# Substitutions in a nanobody against a bacterial ferritin-like protein

A lone tryptophan stands among the mostly charged residues of a helical site on the target, a bacterial ferritin-like domain-containing protein. All structures here are computed, and each effect on binding is a model's judgement of the interface, not a measurement.

Target sequence: MQDALALLIRQLRGAYSGELAAGHAYRGHWRSVRDAAERERIRSIEGEEWHHRKLVGELLAQVGAKPSRVREAIFFVIGKTIAALCHVGGRFVPMYGAGKLERHNIVEYEDAAQYAARCGHDEMIECLLTMAETEWEHEQYFRERVGGHPLLRVFRLWDPPPPKETIRAKKRAA

Starting nanobody: QVQLQESGGGLVQAGGSLRLSCAASGNISDIYRMGWYRQAPGKEREFVAAIYSDGDTFYADSVKGRFTISRDNAKNTVYLQMNSLKPEDTAVYYCASNDGKYWGQGTQVTVSS

Predicted structure:
Amino acid sequence: MQDALALLIRQLRGAYSGELAAGHAYRGHWRSVRDAAERERIRSIEGEEWHHRKLVGELLAQVGAKPSRVREAIFFVIGKTIAALCHVGGRFVPMYGAGKLERHNIVEYEDAAQYAARCGHDEMIECLLTMAETEWEHEQYFRERVGGHPLLRVFRLWDPPPPKETIRAKKRAA
Amino acid sequence: QVQLQESGGGLVQAGGSLRLSCAASGNISDIYRMGWYRQAPGKEREFVAAIYSDGDTFYADSVKGRFTISRDNAKNTVYLQMNSLKPEDTAVYYCASNDGKYWGQGTQVTVSS
Repeated sequence: MQDALALLIRQLRGAYSGELAAGHAYRGHWRSVRDAAERERIRSIEGEEWHHRKLVGELLAQVGAKPSRVREAIFFVIGKTIAALCHVGGRFVPMYGAGKLERHNIVEYEDAAQYAARCGHDEMIECLLTMAETEWEHEQYFRERVGGHPLLRVFRLWDPPPPKETIRAKKRAA
Repeated sequence: QVQLQESGGGLVQAGGSLRLSCAASGNISDIYRMGWYRQAPGKEREFVAAIYSDGDTFYADSVKGRFTISRDNAKNTVYLQMNSLKPEDTAVYYCASNDGKYWGQGTQVTVSS
């Protein structure tokens, strides 16, 4: 129980700062995109990441924890750097990188939900799994955007997540 | 649980104007984006316009300069002013919150030549 709470707090701190980087990175990303529909879709993803950061911040406060100031500073710099690099990487590299990051984020929120269940914070599970589903939809979008691109022969397509339905099908009790 | 209700559709002659409305109700505190989409018979639904809570607006190239999206926060209502309408604009227009989590039922716009 004490180990599970510490793991939950670590996971939430990581997600909170990760969403800061993602928000800034996506802001740079959509500003580098010329297609009007793609630009707007990525802008909507930026908005969703800021919303996730708000929700994670509320969960941290609920368990009496604070974000890591050092992690916040580091991920701010990372996010701004990625935002700038979106303007020199062409269309493919930002789309590919975003999809890989979203693939990782699905697991982060699934793990957080599992830790919440193990330490008796069942009230958080719905929020965390909903965020995992949202990250799953983001991953699918970027996977579709890079599909068939010649550079996939070099970068290799990242491993797909399980079907979206598995996110909620997993038993939280174990 | 956001409810979205479109209104303002109808029949109009080419070159005419219409204003669509989308009223949002329910748990609206998490809405950061409102968007308009349209679907013509036999075609896929396509993006038309969006407005964000910070005032950013986006338009599809096919409507840029003719359509204007706006918001009245006091009424929780988003508007789509459609000017210089063309027969190609004929479609069912849908309002959506955020990235498509909640949708209205749609309103028909028909532009006659």

The nanobody's binding loops, CDR1, CDR2 and CDR3, initially lie along the target helix that carries Glu40 through Lys54. Numbering is sequential along each chain and follows no antibody scheme. Each mutant is made from the running best and compared with it.

## 1. Tyrosine 52 to aspartate

Tyr52, in CDR2, rests against target Glu40, Arg43 and Ser44, hydrogen bonding to the Glu40 side chain and the backbone of Glu40 and Ser44. Aspartate is predicted to weaken binding and is not kept. The nanobody adopts a different pose, with Asp52 just grazing target Ala169 and Lys170. A short acid probably suits the surroundings of Glu40 poorly.

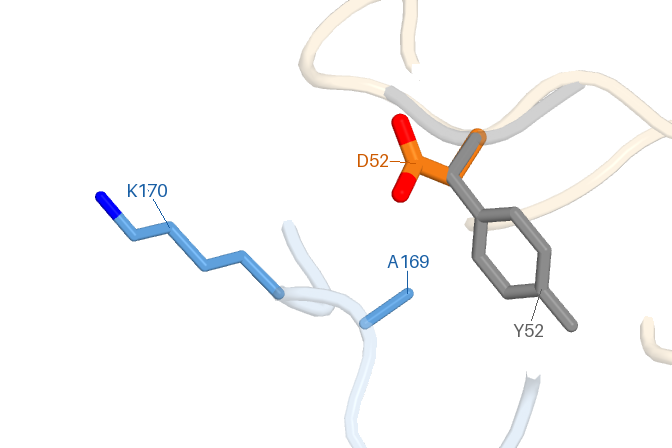
Tyrosine 52 (gray) to aspartate (orange), with target Ala169 and Lys170 (blue) and the old binder overlaid on the new pose. Here and below, any dashes link polar atoms that lie close in one sampled model; the text follows the consensus of the predictions, so the two can differ.

## 2. Arginine 33 to asparagine

Arg33, in CDR1, forms a salt bridge with target Glu40. The asparagine mutant is far less likely to bind, by the model, so the starting design stands. Asn33 only brushes target Glu40 and Ser44, and binder Asp30 loses its contacts with target His51 and Lys54. Asparagine presumably lacks both the reach and the charge to replace arginine.

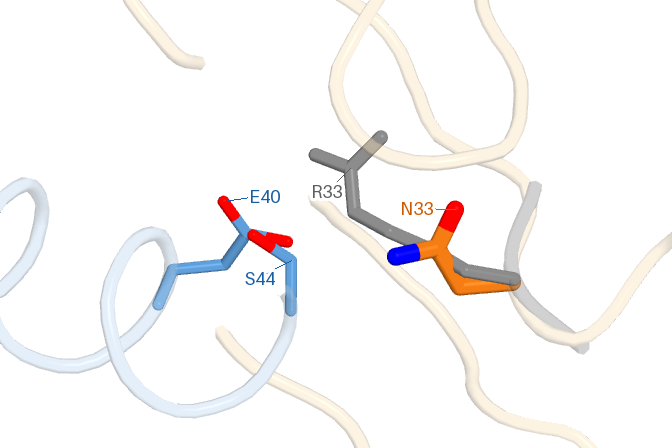
Arginine 33 to asparagine, with target Glu40 and Ser44.

## 3. Tyrosine 32 to phenylalanine and aspartate 99 to arginine

Tyr32, in CDR1, covers target Gly47 and Glu48 and hydrogen bonds to the Ser44 backbone. Asp99, in CDR3, touches target Ser44 near the like charge of Glu48. Together the substitutions are predicted to improve binding, and this mutant becomes the running best.

Phe32 keeps the ring contacts without the hydrogen bond. Arg99 lies against target Arg41 and Ser44, trading possible repulsion from Glu48 for possible repulsion from Arg41. Neither substitution can be credited separately.

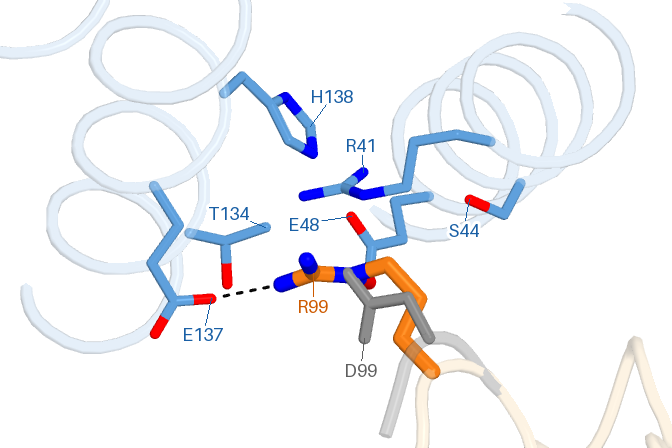
Aspartate 99 to arginine, with target Arg41, Ser44, Glu48 and neighbours.

## 4. Arginine 99 to proline

The binder's new Arg99 touches target Ser44 and the similarly positive Arg41. Proline is predicted to strengthen binding and is carried forward. Pro99 sits against target Glu48, while binder Phe47 gains contact with target Ala37. Relief of the repulsion from Arg41 is a plausible reason.

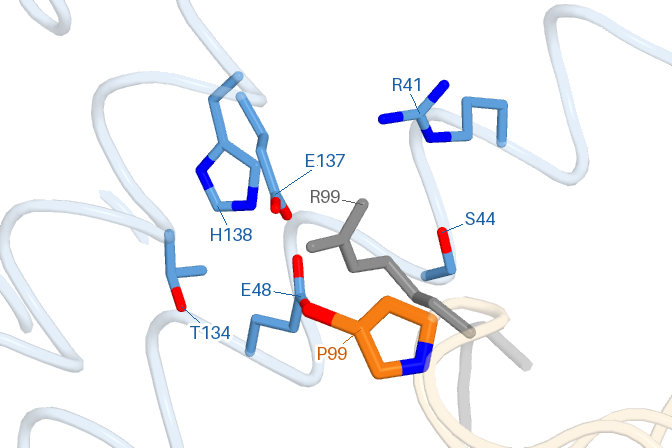
Arginine 99 to proline, with target Arg41, Ser44, Glu48 and neighbours.

## 5. Glycine 100 to arginine

Gly100, in CDR3, makes no consistent contact with the target. The arginine mutant is predicted to bind more tightly and becomes the running best. The Arg100 backbone hydrogen bonds to target Glu48, and the residue reaches target Thr130. These additions appear to outweigh the nearby positive charge of target Arg168.

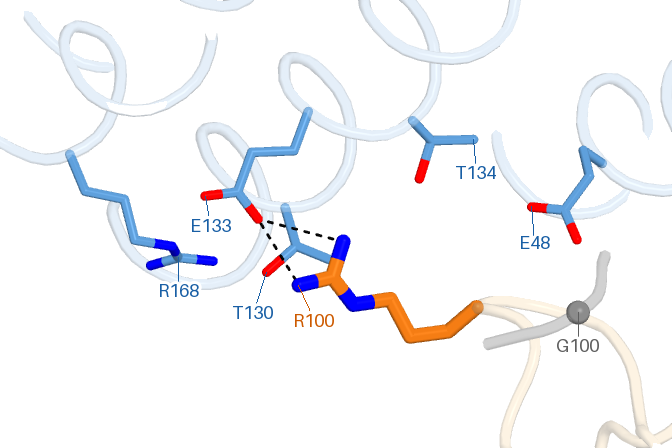
Glycine 100 to arginine, with target Glu48, Thr130 and Arg168 and the old binder overlaid on the new pose.

## 6. Tyrosine 52 to phenylalanine

Binder Tyr52 combines ring contacts with hydrogen bonds to target Glu40 and Ser44, and phenylalanine removes only its hydroxyl. This substitution is predicted to impair binding severely and is discarded. The ring still meets target Glu40, Arg43 and Ser44, but the hydrogen bonds are gone, suggesting that packing alone is insufficient here.

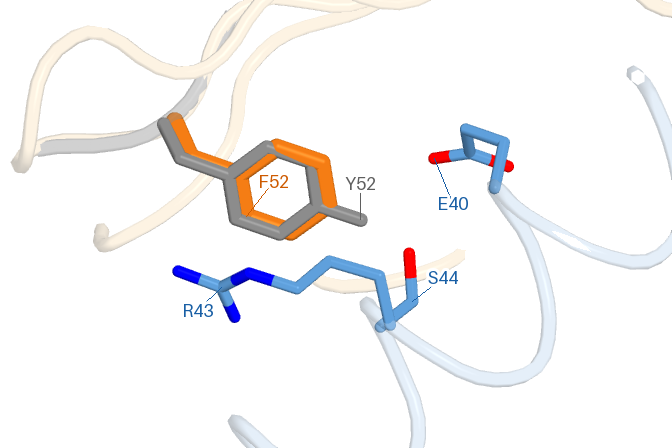
Tyrosine 52 to phenylalanine, with target Glu40, Arg43 and Ser44.

## 7. Phenylalanine 58 to lysine

Phe58, in CDR2, nestles against target Trp30, Glu40 and Arg43. Lysine is predicted to be very harmful, and Phe58 stays. The model cannot place this mutant reliably, so its contacts are unknown. Plausibly, a flexible cation beside Arg43 is a poor replacement for a flat ring against tryptophan.

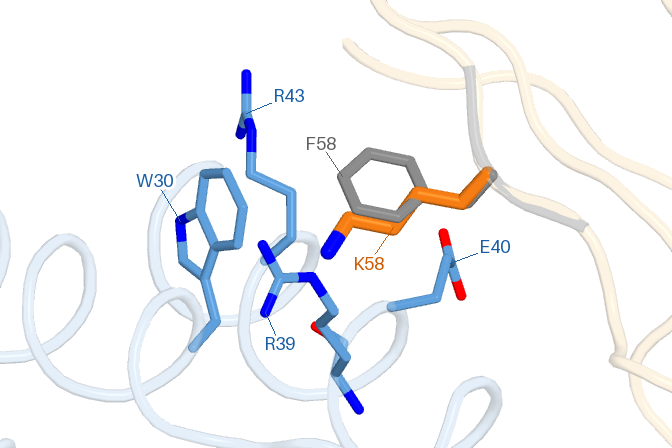
Phenylalanine 58 to lysine, overlaid on the earlier design's pose, with target Trp30, Arg39, Glu40 and Arg43.

## 8. Asparagine 98 to glycine

In the running best, Asn98 of CDR3 hydrogen bonds to target Glu48. The glycine mutant is predicted to bind much more weakly and is dropped. Gly98 has no lasting contact with the target. The lost hydrogen bond probably matters, and glycine may also loosen the loop.

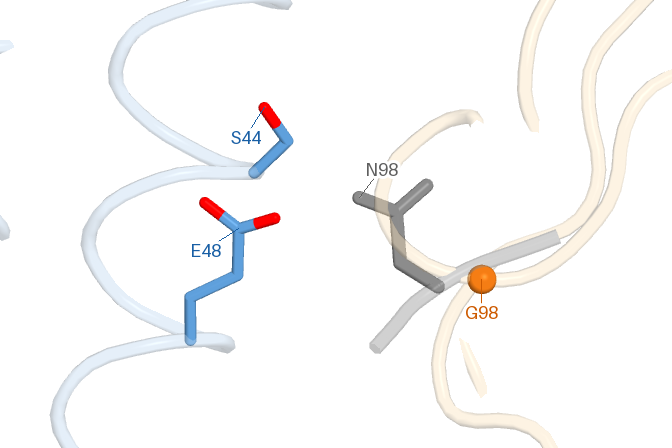
Asparagine 98 to glycine, with target Ser44 and Glu48.

## 9. Proline 99 to aspartate and arginine 100 to tyrosine

Binder Pro99 now rests against target His51, while Arg100 engages target Glu48 and Thr130. The paired substitutions are predicted to weaken binding, and neither is kept. Asp99 touches target Glu48 and lies close to both its negative charge and that of Glu137. Tyr100 hydrogen bonds to target Glu40 and contacts Arg41. Charge repulsion or the loss of Arg100's contacts could be responsible, but this mutant cannot separate them.

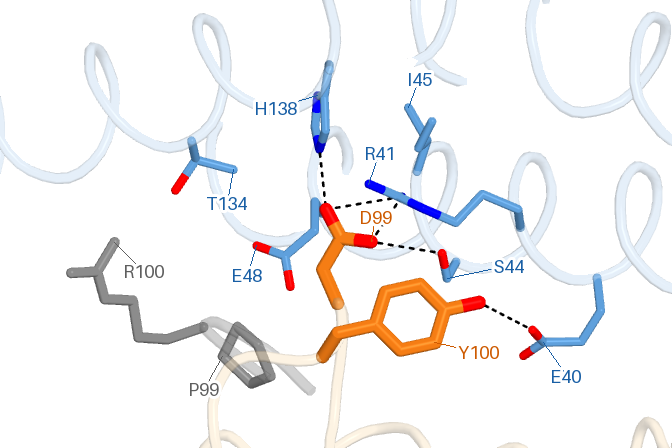
Proline 99 to aspartate and arginine 100 to tyrosine, with target Glu40, Arg41 and Glu48 and the old binder overlaid on the new pose.

## 10. Asparagine 98 to histidine

The amide of binder Asn98, the hydrogen bond partner of target Glu48, gives way to an imidazole ring. By the model, this mutant is less likely to bind, so asparagine remains. His98 makes only marginal contact with Glu48. Although histidine can donate hydrogen bonds, its bulkier ring may not achieve the necessary geometry.

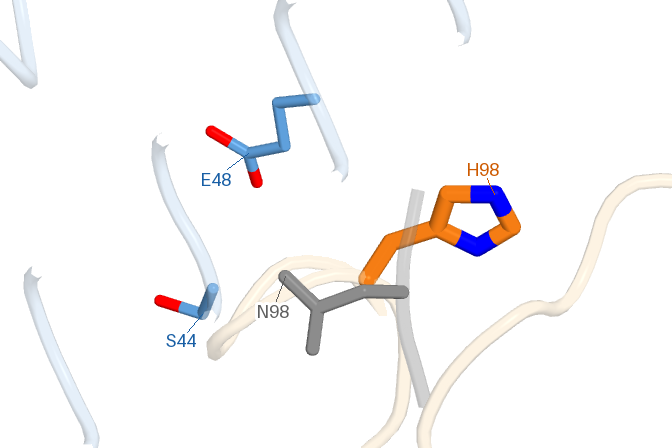
Asparagine 98 to histidine, with target Ser44 and Glu48.

## 11. Methionine 34 to isoleucine

Met34, in CDR1, has no persistent contact with the target. Isoleucine is predicted to be harmless but brings no clear gain, and the running best is unchanged. Ile34 also stays out of the interface. This position usually faces the nanobody core, where another hydrophobic residue is probably tolerated.

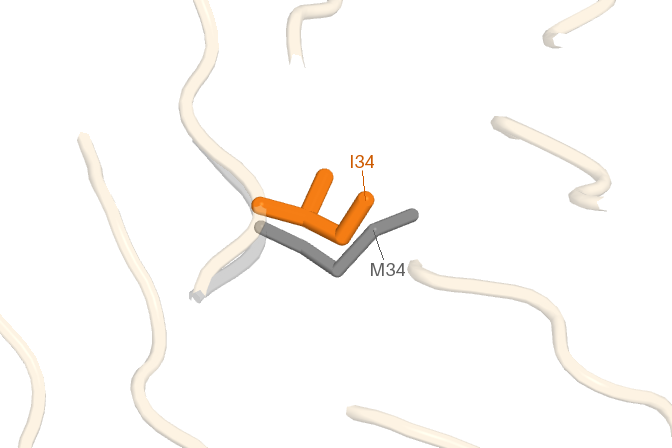
Methionine 34 to isoleucine, with no target residue near enough to draw.

## 12. Proline 99 to aspartate

Binder Pro99, which touches target His51, is replaced this time with Arg100 retained. Predicted binding is about the same, and proline stays. Asp99 forms a salt bridge with target Arg41 and hydrogen bonds to Ser44, His138 and, through its own backbone, Glu48. Binder Lys101 also gains a hydrogen bond to target Thr134.

The contacts alone do not explain why no improvement follows. The result does suggest that arginine 100 to tyrosine drives the loss in mutant 9, at least alongside Asp99.

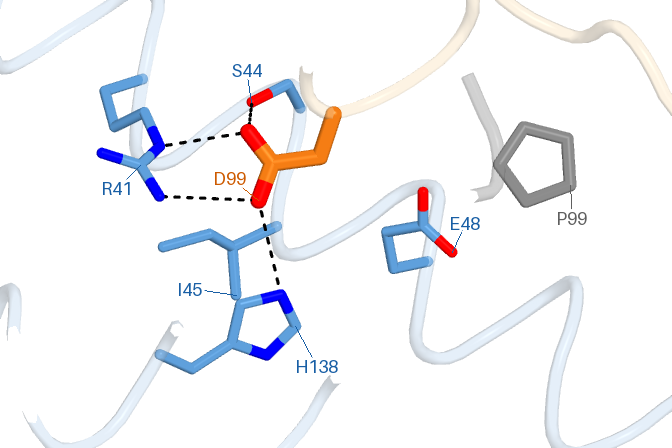
Proline 99 to aspartate, with target Arg41, Ser44, Glu48 and His138 and the old binder overlaid on the new pose.

## 13. Tyrosine 52 to glycine

Glycine removes the whole side chain that binder Tyr52 sets against target Glu40, Arg43 and Ser44. The substitution is predicted to weaken binding greatly and is rejected. No dependable pose emerges, which is consistent with losing both the ring and its hydroxyl.

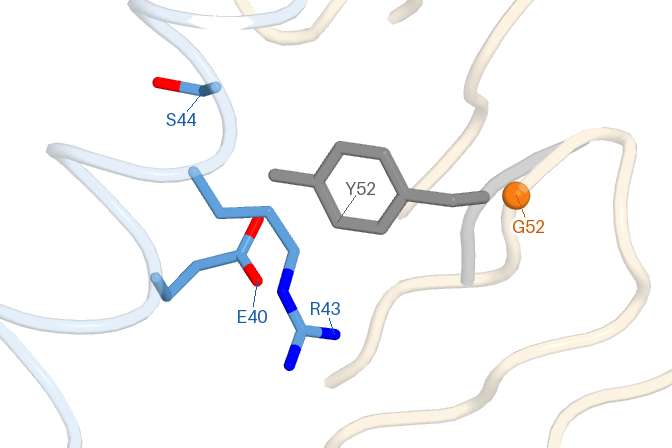
Tyrosine 52 to glycine, with target Glu40, Arg43 and Ser44.

## 14. Tyrosine 52 to glutamine

Glutamine offers a different polar group where binder Tyr52 hydrogen bonds to target Glu40 and Ser44. The model finds this mutant far less likely to bind, and tyrosine is retained. The nanobody's placement is again uncertain. A flexible amide apparently cannot stand in for a hydroxyl held on a rigid ring.

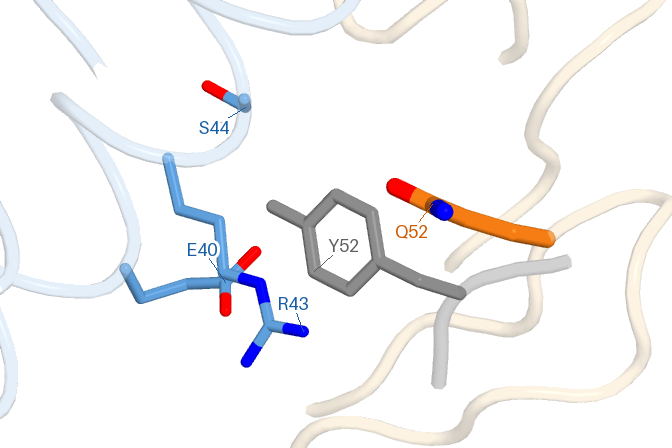
Tyrosine 52 to glutamine, with target Glu40, Arg43 and Ser44.

## 15. Arginine 33 to glutamine

Binder Arg33, salt bridged to target Glu40, is exchanged for an amide longer than asparagine. Glutamine is predicted to impair binding sharply and is not adopted. Gln33 scarcely reaches Glu40, and binder Tyr52 also loses its packing against that residue. Both amide mutants point to a need for a long, positive side chain.

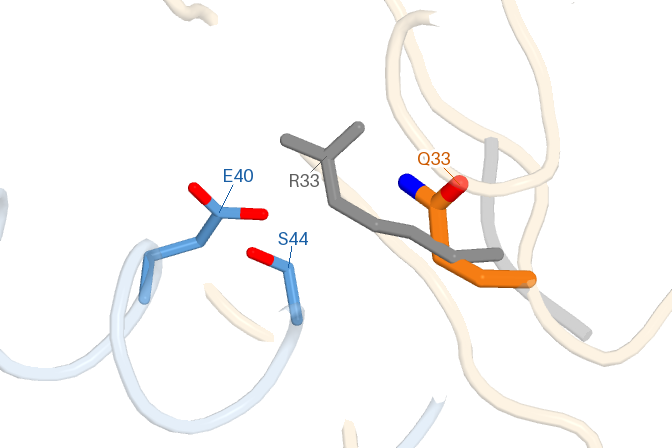
Arginine 33 to glutamine, with target Glu40 and Ser44.

## What the target wants from a binder

The best design overall is mutant 5, which is predicted to bind far more tightly than the start. Its net substitutions are tyrosine 32 to phenylalanine, aspartate 99 to proline and glycine 100 to arginine.

Final nanobody: QVQLQESGGGLVQAGGSLRLSCAASGNISDIFRMGWYRQAPGKEREFVAAIYSDGDTFYADSVKGRFTISRDNAKNTVYLQMNSLKPEDTAVYYCASNPRKYWGQGTQVTVSS

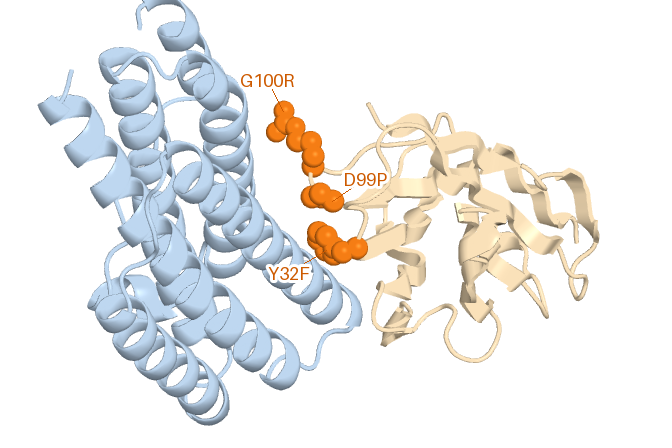
The final complex, with the target pale blue, the binder pale orange and side chains that differ from the start as orange spheres.

The predictions favor a binder built around target Glu40, with a long cation at binder position 33, tyrosine's ring and hydroxyl at 52, and an aromatic ring at 58 that also meets target Trp30. Binder Asp54 and Asp56 pair with target Arg43, and binder Asp30 with target Lys54, although no mutant tests these positions.

Around target Glu48, the predictions favor asparagine's compact amide at binder position 98 and arginine at 100, with phenylalanine accommodated at 32. Position 99 accepts proline or, beside Arg100, aspartate, whereas arginine near target Arg41 fares worse than proline.

The changes to avoid, by the model, are neutralizing position 33, removing the hydroxyl or ring at 52, putting lysine at 58 and giving up the hydrogen bond at 98.